The target is a plasmid stabilization system protein of the RelE/ParE family, from Parabacteroides.

Target sequence: MRVIWQESVQCDIETAFLEGLARFGEKVAKRFFVHIWDYDSRLAAFPYMGKVECFLSGSSKEYRSLVVHNHYKLIYRVSEEEDTVYVVALWDTRRNPQDMDAGLSDDRE

Starting binder sequence: SVSKAFGKFLVRLFSLIAEAYANMAKSLDEVKKFAGDLLKELKKAIGKDKELNKQADEAYEEALEKFKKLQQ

Modelled complex:
Amino acid sequence: MRVIWQESVQCDIETAFLEGLARFGEKVAKRFFVHIWDYDSRLAAFPYMGKVECFLSGSSKEYRSLVVHNHYKLIYRVSEEEDTVYVVALWDTRRNPQDMDAGLSDDRE
Amino acid sequence: SVSKAFGKFLVRLFSLIAEAYANMAKSLDEVKKFAGDLLKELKKAIGKDKELNKQADEAYEEALEKFKKLQQ
């Protein structure tokens, strides 16, 4: 299955990377990026590996999540029609889950 | 396993590294070391894909040029 990392998640990853570099140094920031990008091939092979997000049930789209690197999770959806996984957000798991739905409004097309 | 989106993301990431290191008043040698080490790790995932290897090398070189320009 094809994997597309949307602009929104690219921005989230960049923000988290720069914060990690400033706060924790080069080794942590490098491992963070390499680890997150490893999910490109994993999601291509196993698009349904993440759990369905119940806090996003009000959406017309079914979102899934994977806990990645420390306190982050990737939010994504599968389009079987397009044979494509859309990675849409990198979410900080320490935030209120209710805010997650508001942050995905742009992905609704 | 490596998509074309990966190449474009590398360009953006290396550009951000250049900006971050310039803002932290790091030396050119420090940015070369970090960006070079990261490039090595990412090339393991890229493998023998000629286009992605070219894009990764270009992203690295562009970042070094950007860093030098930001230090002017």

All structures and binding effects here are model predictions, and experiments might show something different.

## Binder positions 6 and 20

Would Phe6→Leu together with Ala20→Arg make the binder better? Probably not; predicted binding looks about unchanged. Both sit in the binder's first helix. Leu6 rests against the target's Trp37, as the phenylalanine did. Ala20 only grazed the target's Leu18 and Leu21, while the longer arginine lies against Leu18. The added contact brings the pair no clear benefit, and the starting design remains the running best.

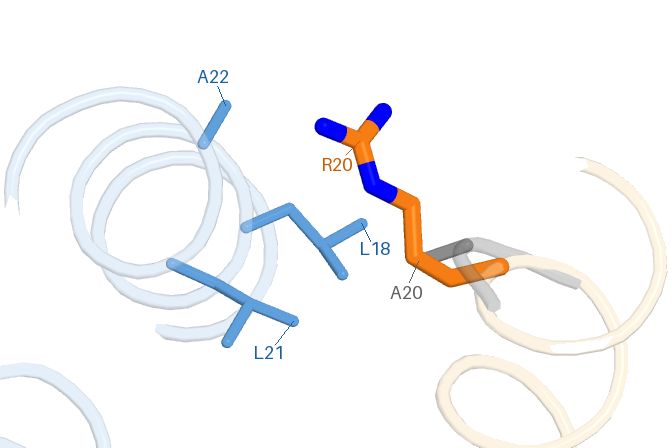
Ala20→Arg near the target's Leu18, Leu21 and Ala22, with the old side chain in gray, the new one in orange and target residues in blue. Only one of the repeated predictions is pictured each time, with dashes for its possible hydrogen bonds; a bond that most other predictions lack is treated as absent in the text.

## Binder position 3

Does the Ser3→Thr variant bind the target less well than the running best? No, it is predicted to bind about as well. Neither side chain makes steady contact with the target from this loop, so an extra methyl group may matter little. The binder's Phe34 loses touch with the target's Lys30, at no evident cost. Ser3 stays.

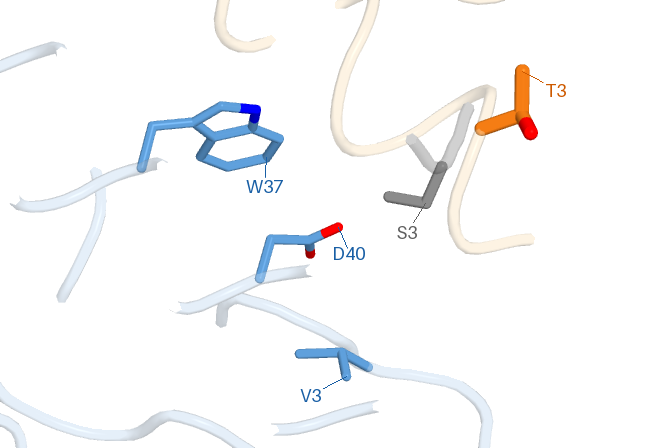
Ser3→Thr, with the target's Val3, Trp37 and Asp40.

## Binder positions 37 and 61

Is Asp37→Glu with Glu61→Lys an upgrade over the running best? Yes, it's a predicted upgrade. In the second helix, Asp37 hardly reached the target's Lys30, but glutamate, one carbon longer, forms a salt bridge with it. Position 61, in the third helix, has no steady target contact either way. The binder's Leu10, Leu42 and Ile46 also settle against the target's Trp37, which Phe9 leaves.

The salt bridge is a plausible cause, though neither mutation is tested alone. Both are carried forward in the new running best.

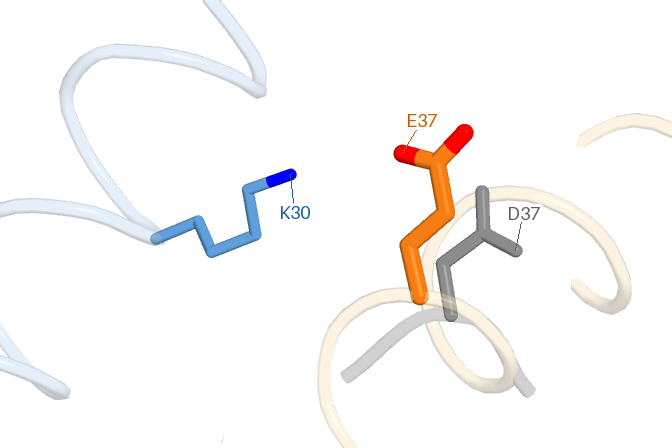
Asp37→Glu and the target's Lys30.

## Binder position 38

What verdict would you give Leu38→Gln? Strongly unfavourable; predicted binding falls sharply. Leu38, in the second helix, only brushed the target's Lys30, Phe33 and Val34, yet with glutamine the model cannot place the binder reliably. A polar amide may be poorly suited to these largely greasy surroundings, or the leucine may support the binder's own core. Leu38 stays.

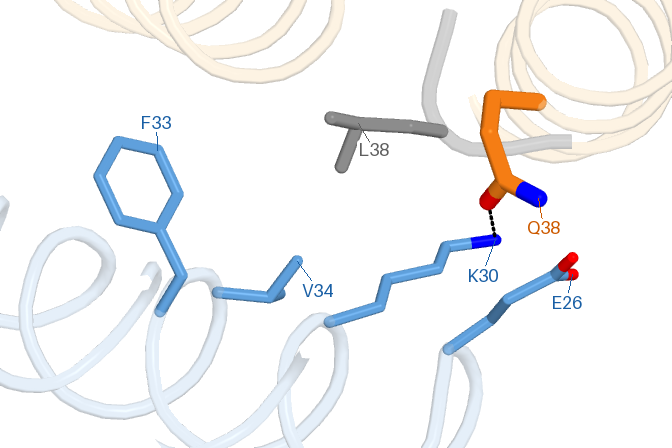
Leu38→Gln, with the target's Glu26, Lys30, Phe33 and Val34.

## Binder position 6

Would Phe6→Arg make the binder better? Probably not; it looks worse in the model. Phe6 lay among the target's aromatic Trp5, Phe33 and Trp37. Arginine instead forms a salt bridge with the target's Asp40, and the binder shifts. Its Phe9 trades the target's Ile13, Glu14 and Phe33 for Trp5, while its Arg12 picks up Glu7 and Gln10. The new charge pairs apparently do not repay the lost hydrophobic contact, and Phe6 is kept.

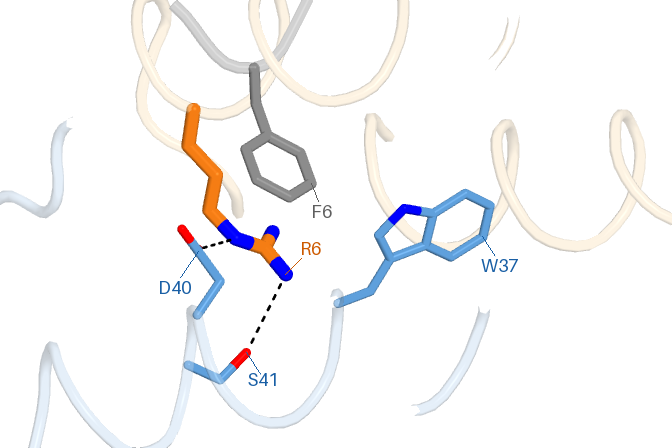
Phe6→Arg, with the old binder laid onto the new pose and the target's Trp37, Asp40 and Ser41 drawn.

## Binder position 12

Does the Arg12→Thr variant bind less well than the running best? Yes, far less well, by prediction. Arg12 reached from the first helix to form a salt bridge with the target's Glu14, and without it no dependable binding arrangement emerges. Threonine is short, uncharged and less comfortable in a helix, any of which could contribute. Arg12 stays.

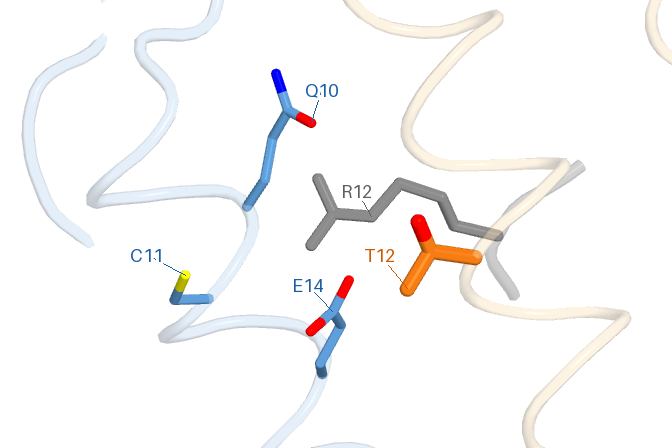
Arg12→Thr, with the target's Gln10, Cys11 and Glu14.

## Binder positions 9 and 12

Is Phe9→Tyr with Arg12→Leu an upgrade? No, it's a large predicted downgrade. Phe9 nestled against the target's Gln10, Ile13, Glu14 and Phe33, and Arg12 paired with Glu14; the variant's placement is uncertain. Leucine suits a helix but, like threonine, cannot make that salt bridge. This loss might be enough to explain the result, so the tyrosine's effect is unknown. Neither mutation is kept.

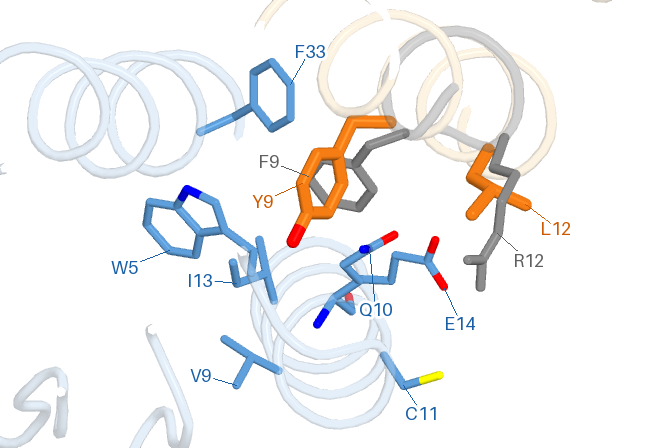
Phe9→Tyr and Arg12→Leu, with the target's Trp5, Val9, Gln10, Cys11, Ile13, Glu14 and Phe33.

## Binder position 34

What verdict would you give Phe34→Trp? Strongly unfavourable; computed binding drops steeply. From the second helix, Phe34 fitted against the target's Phe17, Leu21 and Glu26. With tryptophan, the model finds no convincing way to seat the binder, which suggests that the larger double ring does not fit this space. Phe34 stays.

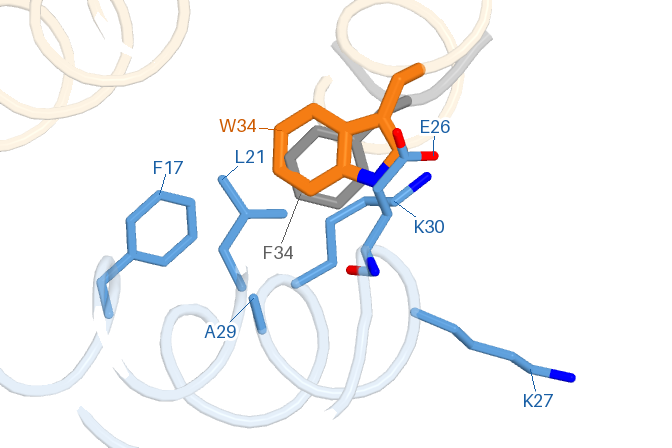
Phe34→Trp, with the target's Phe17, Leu21, Glu26, Lys27, Ala29 and Lys30.

## Binder position 34 again

Would Phe34→Leu make the binder better? Probably not; the prediction looks worse. Leucine keeps the target's Leu21 and Glu26 but loses Phe17, which the binder's Leu38 now touches. Around the target's Trp37, the binder's Leu10, Leu42 and Ile46 fall away as Phe9 returns. Leucine seems to be accommodated but to fill the space less well than a flat phenyl ring. The running best is unchanged.

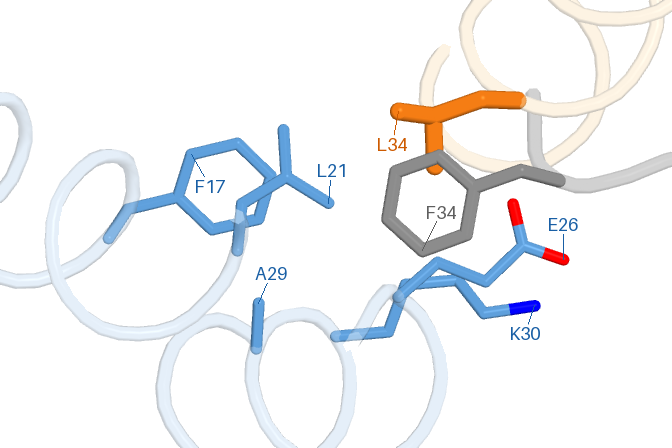
Phe34→Leu, with the target's Phe17, Leu21, Glu26, Ala29 and Lys30.

## Binder position 9

Does the Phe9→Arg variant bind less well than the running best? No, about equally well in the model. Arginine gives up the target's Ile13, Glu14 and Phe33 but keeps Gln10, lies along Trp5, hydrogen-bonds to Trp5's backbone and forms a salt bridge with Glu7.

The binder's Leu13 and Phe14 take up the vacated contacts, while its Phe34 loses the target's Phe17 and its Leu42 and Ile46 lose Trp37. Gains and losses appear to cancel, and Phe9 is retained.

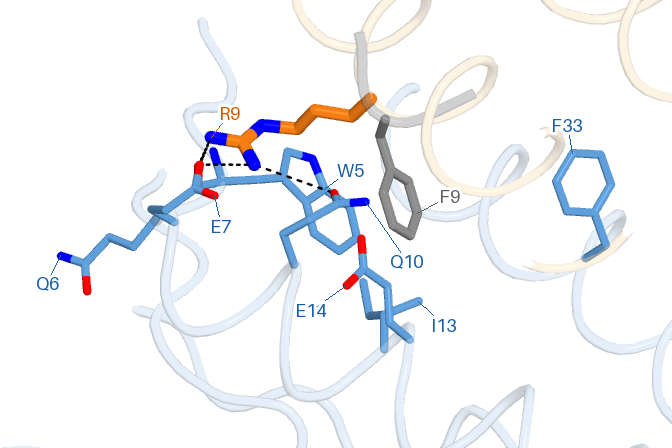
Phe9→Arg, with the target's Trp5, Gln6, Glu7, Gln10, Ile13, Glu14 and Phe33.

## Binder positions 1 and 66

Is Ser1→Asn with Lys66→Ala an upgrade? No, it's a predicted downgrade. Neither the binder's first residue nor position 66, in the third helix, touches the target steadily before or after, and Arg12 even gains a salt bridge with the target's Glu7. The contacts do not explain the decline. Both mutations are dropped.

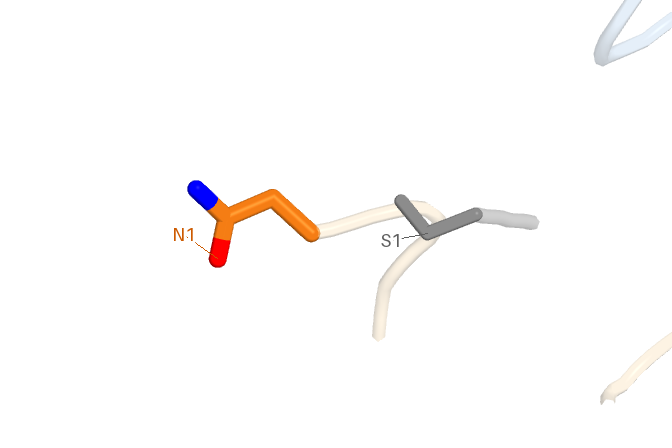
Ser1→Asn, with the old binder laid onto the new pose and no target residue close enough to draw.

## Binder positions 2 and 21

What verdict would you give Val2→Ala with Tyr21→Lys? Strongly unfavourable; expected binding goes far down. Val2, in the opening loop, touched the target's Trp37. Tyr21, in the first helix, lay against the target's Leu21 and Glu26 and hydrogen-bonded to the latter. The variant has no trustworthy docking position, although lysine could in principle pair with Glu26. Lost hydrophobic surface at either site could be responsible, and neither mutation is kept.

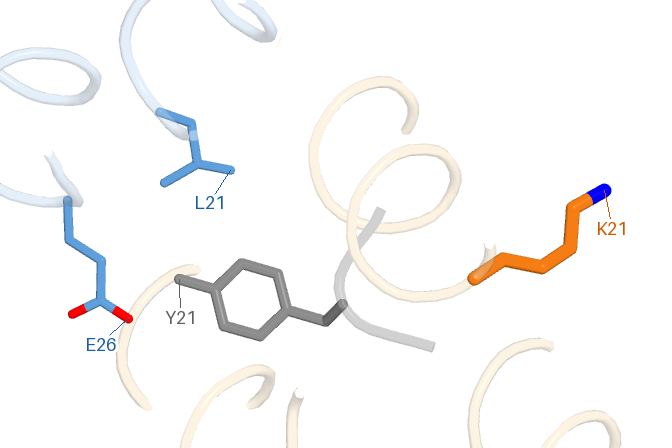
Tyr21→Lys, with the variant laid onto the earlier design's pose and the target's Leu21 and Glu26 drawn.

## Binder position 16

Would Leu16→Met make the binder better? Probably not; it is modelled as worse. Both side chains reach from the first helix to the target's Glu14 and Leu18. Farther off, the binder's Leu10, Leu42 and Ile46 lose the target's Trp37, while Phe9 regains it. Branched leucine may hold the helix in place better than flexible methionine, though the local contacts show no difference. Leu16 stays.

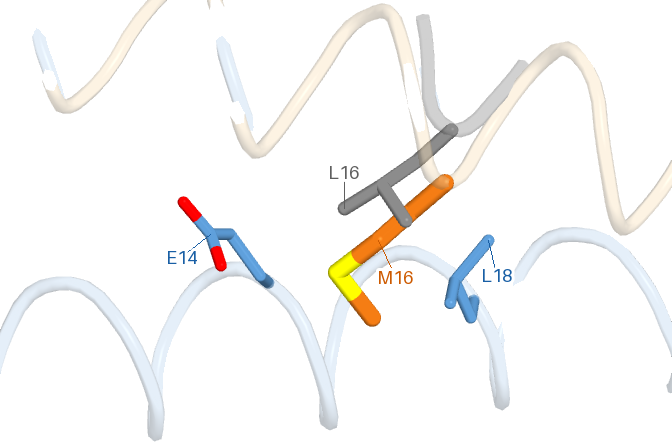
Leu16→Met, with the target's Glu14 and Leu18.

## Another residue at binder position 34

Does the Phe34→Tyr variant bind less well than the running best? Yes, it is predicted to bind much less well. Only a hydroxyl is added to the ring that met the target's Phe17, Leu21 and Glu26, yet the model can no longer position the binder with confidence. Taken with tryptophan and leucine, this suggests a snug site where extra bulk or polarity costs more than a smaller hydrophobic group does. Phe34 is kept.

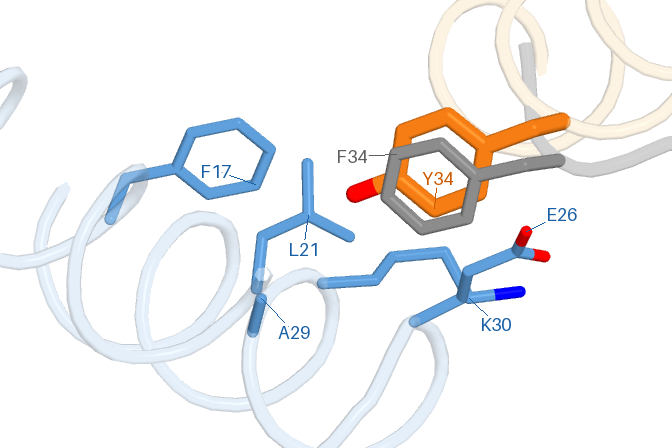
Phe34→Tyr, with the target's Phe17, Leu21, Glu26, Ala29 and Lys30.

## Binder position 21

Is Tyr21→Glu an upgrade? No, it's a computed downgrade, and the binder's placement becomes uncertain. Glutamate removes the ring that covered the target's Leu21 and puts a negative charge where tyrosine hydrogen-bonded to Glu26. Repulsion may contribute, but the lysine-containing variant also fared poorly, so the missing ring is a possible common cause. Tyr21 stays.

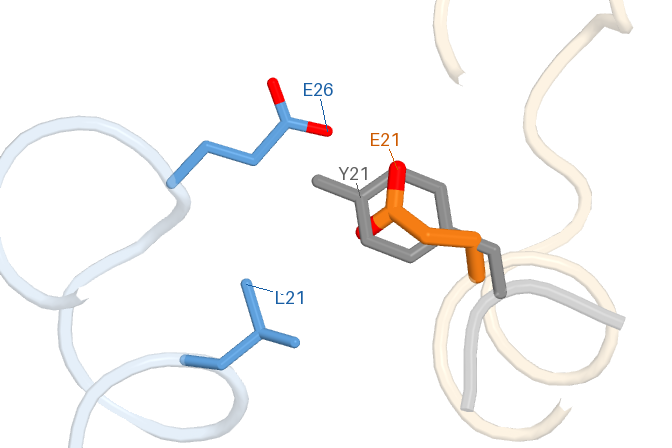
Tyr21→Glu, with the target's Leu21 and Glu26.

## Binder position 8

What verdict would you give Lys8→Leu? Strongly favourable; predicted binding rises substantially. Neither residue at this first-helix position makes steady contact with the target. Elsewhere, the binder's Arg12 gains a salt bridge with the target's Glu7, Leu13 meets Glu14, and Phe14 meets Phe33. The binder's Phe9, Phe34 and Leu42 lose the target's Phe33, Phe17 and Trp37, respectively.

These exchanges do not clearly explain so large a gain; leucine may steady the helix or alter how it sits. Leu8 joins the running best.

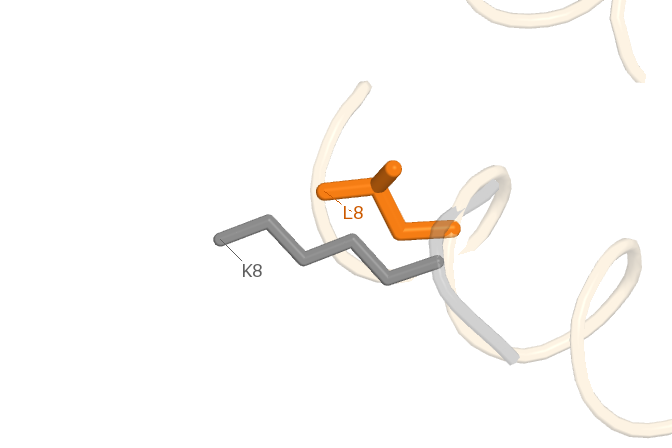
Lys8→Leu, with no target residue close enough to draw.

## Binder position 17

Would Ile17→Gly make the binder better? Probably, yes; predicted binding improves. Ile17 pressed from the first helix against the target's Phe17, whereas glycine only skims Phe17, Leu18 and Leu21. The binder's Leu10 gains the target's Phe33, Met24 gains Ala22, and Phe34 gains Leu21, while Val2 loses Trp37 and Arg12 loses Glu7.

Glycine usually weakens a helix, but here removing the side chain may let the surfaces settle closer around the target's Phe17. The mutation is carried forward.

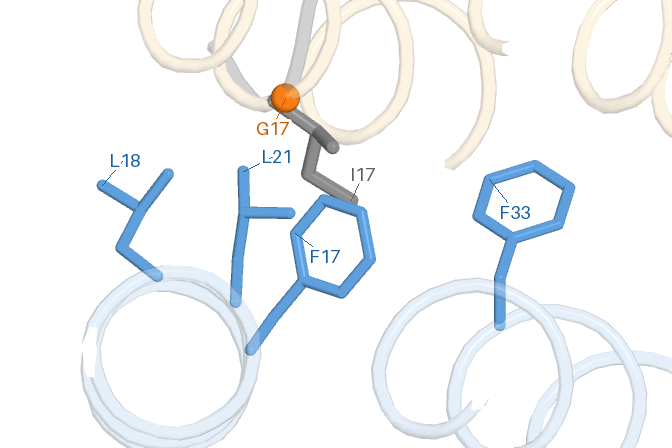
Ile17→Gly, with the target's Phe17, Leu18, Leu21 and Phe33.

## What the predictions favour

The best design overall combines Lys8→Leu, Ile17→Gly, Asp37→Glu and Glu61→Lys. It is predicted to bind far better than the start, with a confidently modelled interface.

Final binder sequence: SVSKAFGLFLVRLFSLGAEAYANMAKSLDEVKKFAGELLKELKKAIGKDKELNKQADEAYKEALEKFKKLQQ

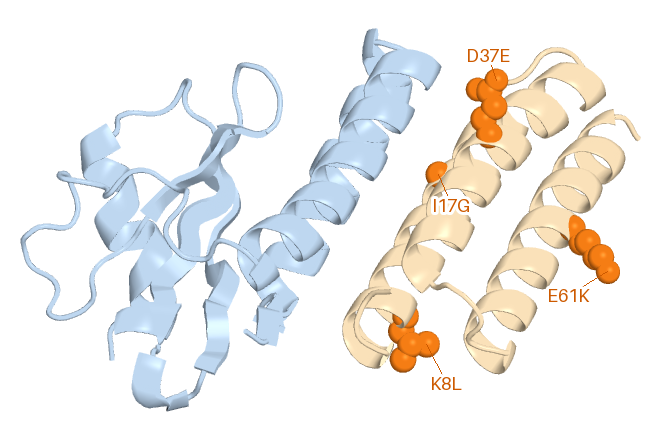
The whole final complex, with the target in pale blue, the binder in pale orange and side chains that differ from the start as orange spheres.

The predictions favour hydrophobic side chains from the binder's first two helices laid across the target's helical face. Binder Phe6 and Leu10 cover the target's Trp37; Leu10, Leu13, Phe14, Leu38 and Leu42 surround its Phe33; and Leu16 meets its Leu18. Near the target's Leu21 and Glu26, the favoured binder residues are tyrosine at 21 and phenylalanine at 34, with glycine preferred to isoleucine at 17.

Charges are favoured where they reach a partner: binder Arg12 to the target's Glu14, and probably binder Glu37 to its Lys30. Position 9 accepts phenylalanine or arginine, and leucine at 8 helps without steady target contact.

The predictions argue against losing Arg12, putting arginine at 6 or glutamine at 38, replacing Tyr21 with a charged residue, or swapping Leu16 for methionine. At position 34, even close relatives of phenylalanine fare worse, especially the larger tyrosine and tryptophan.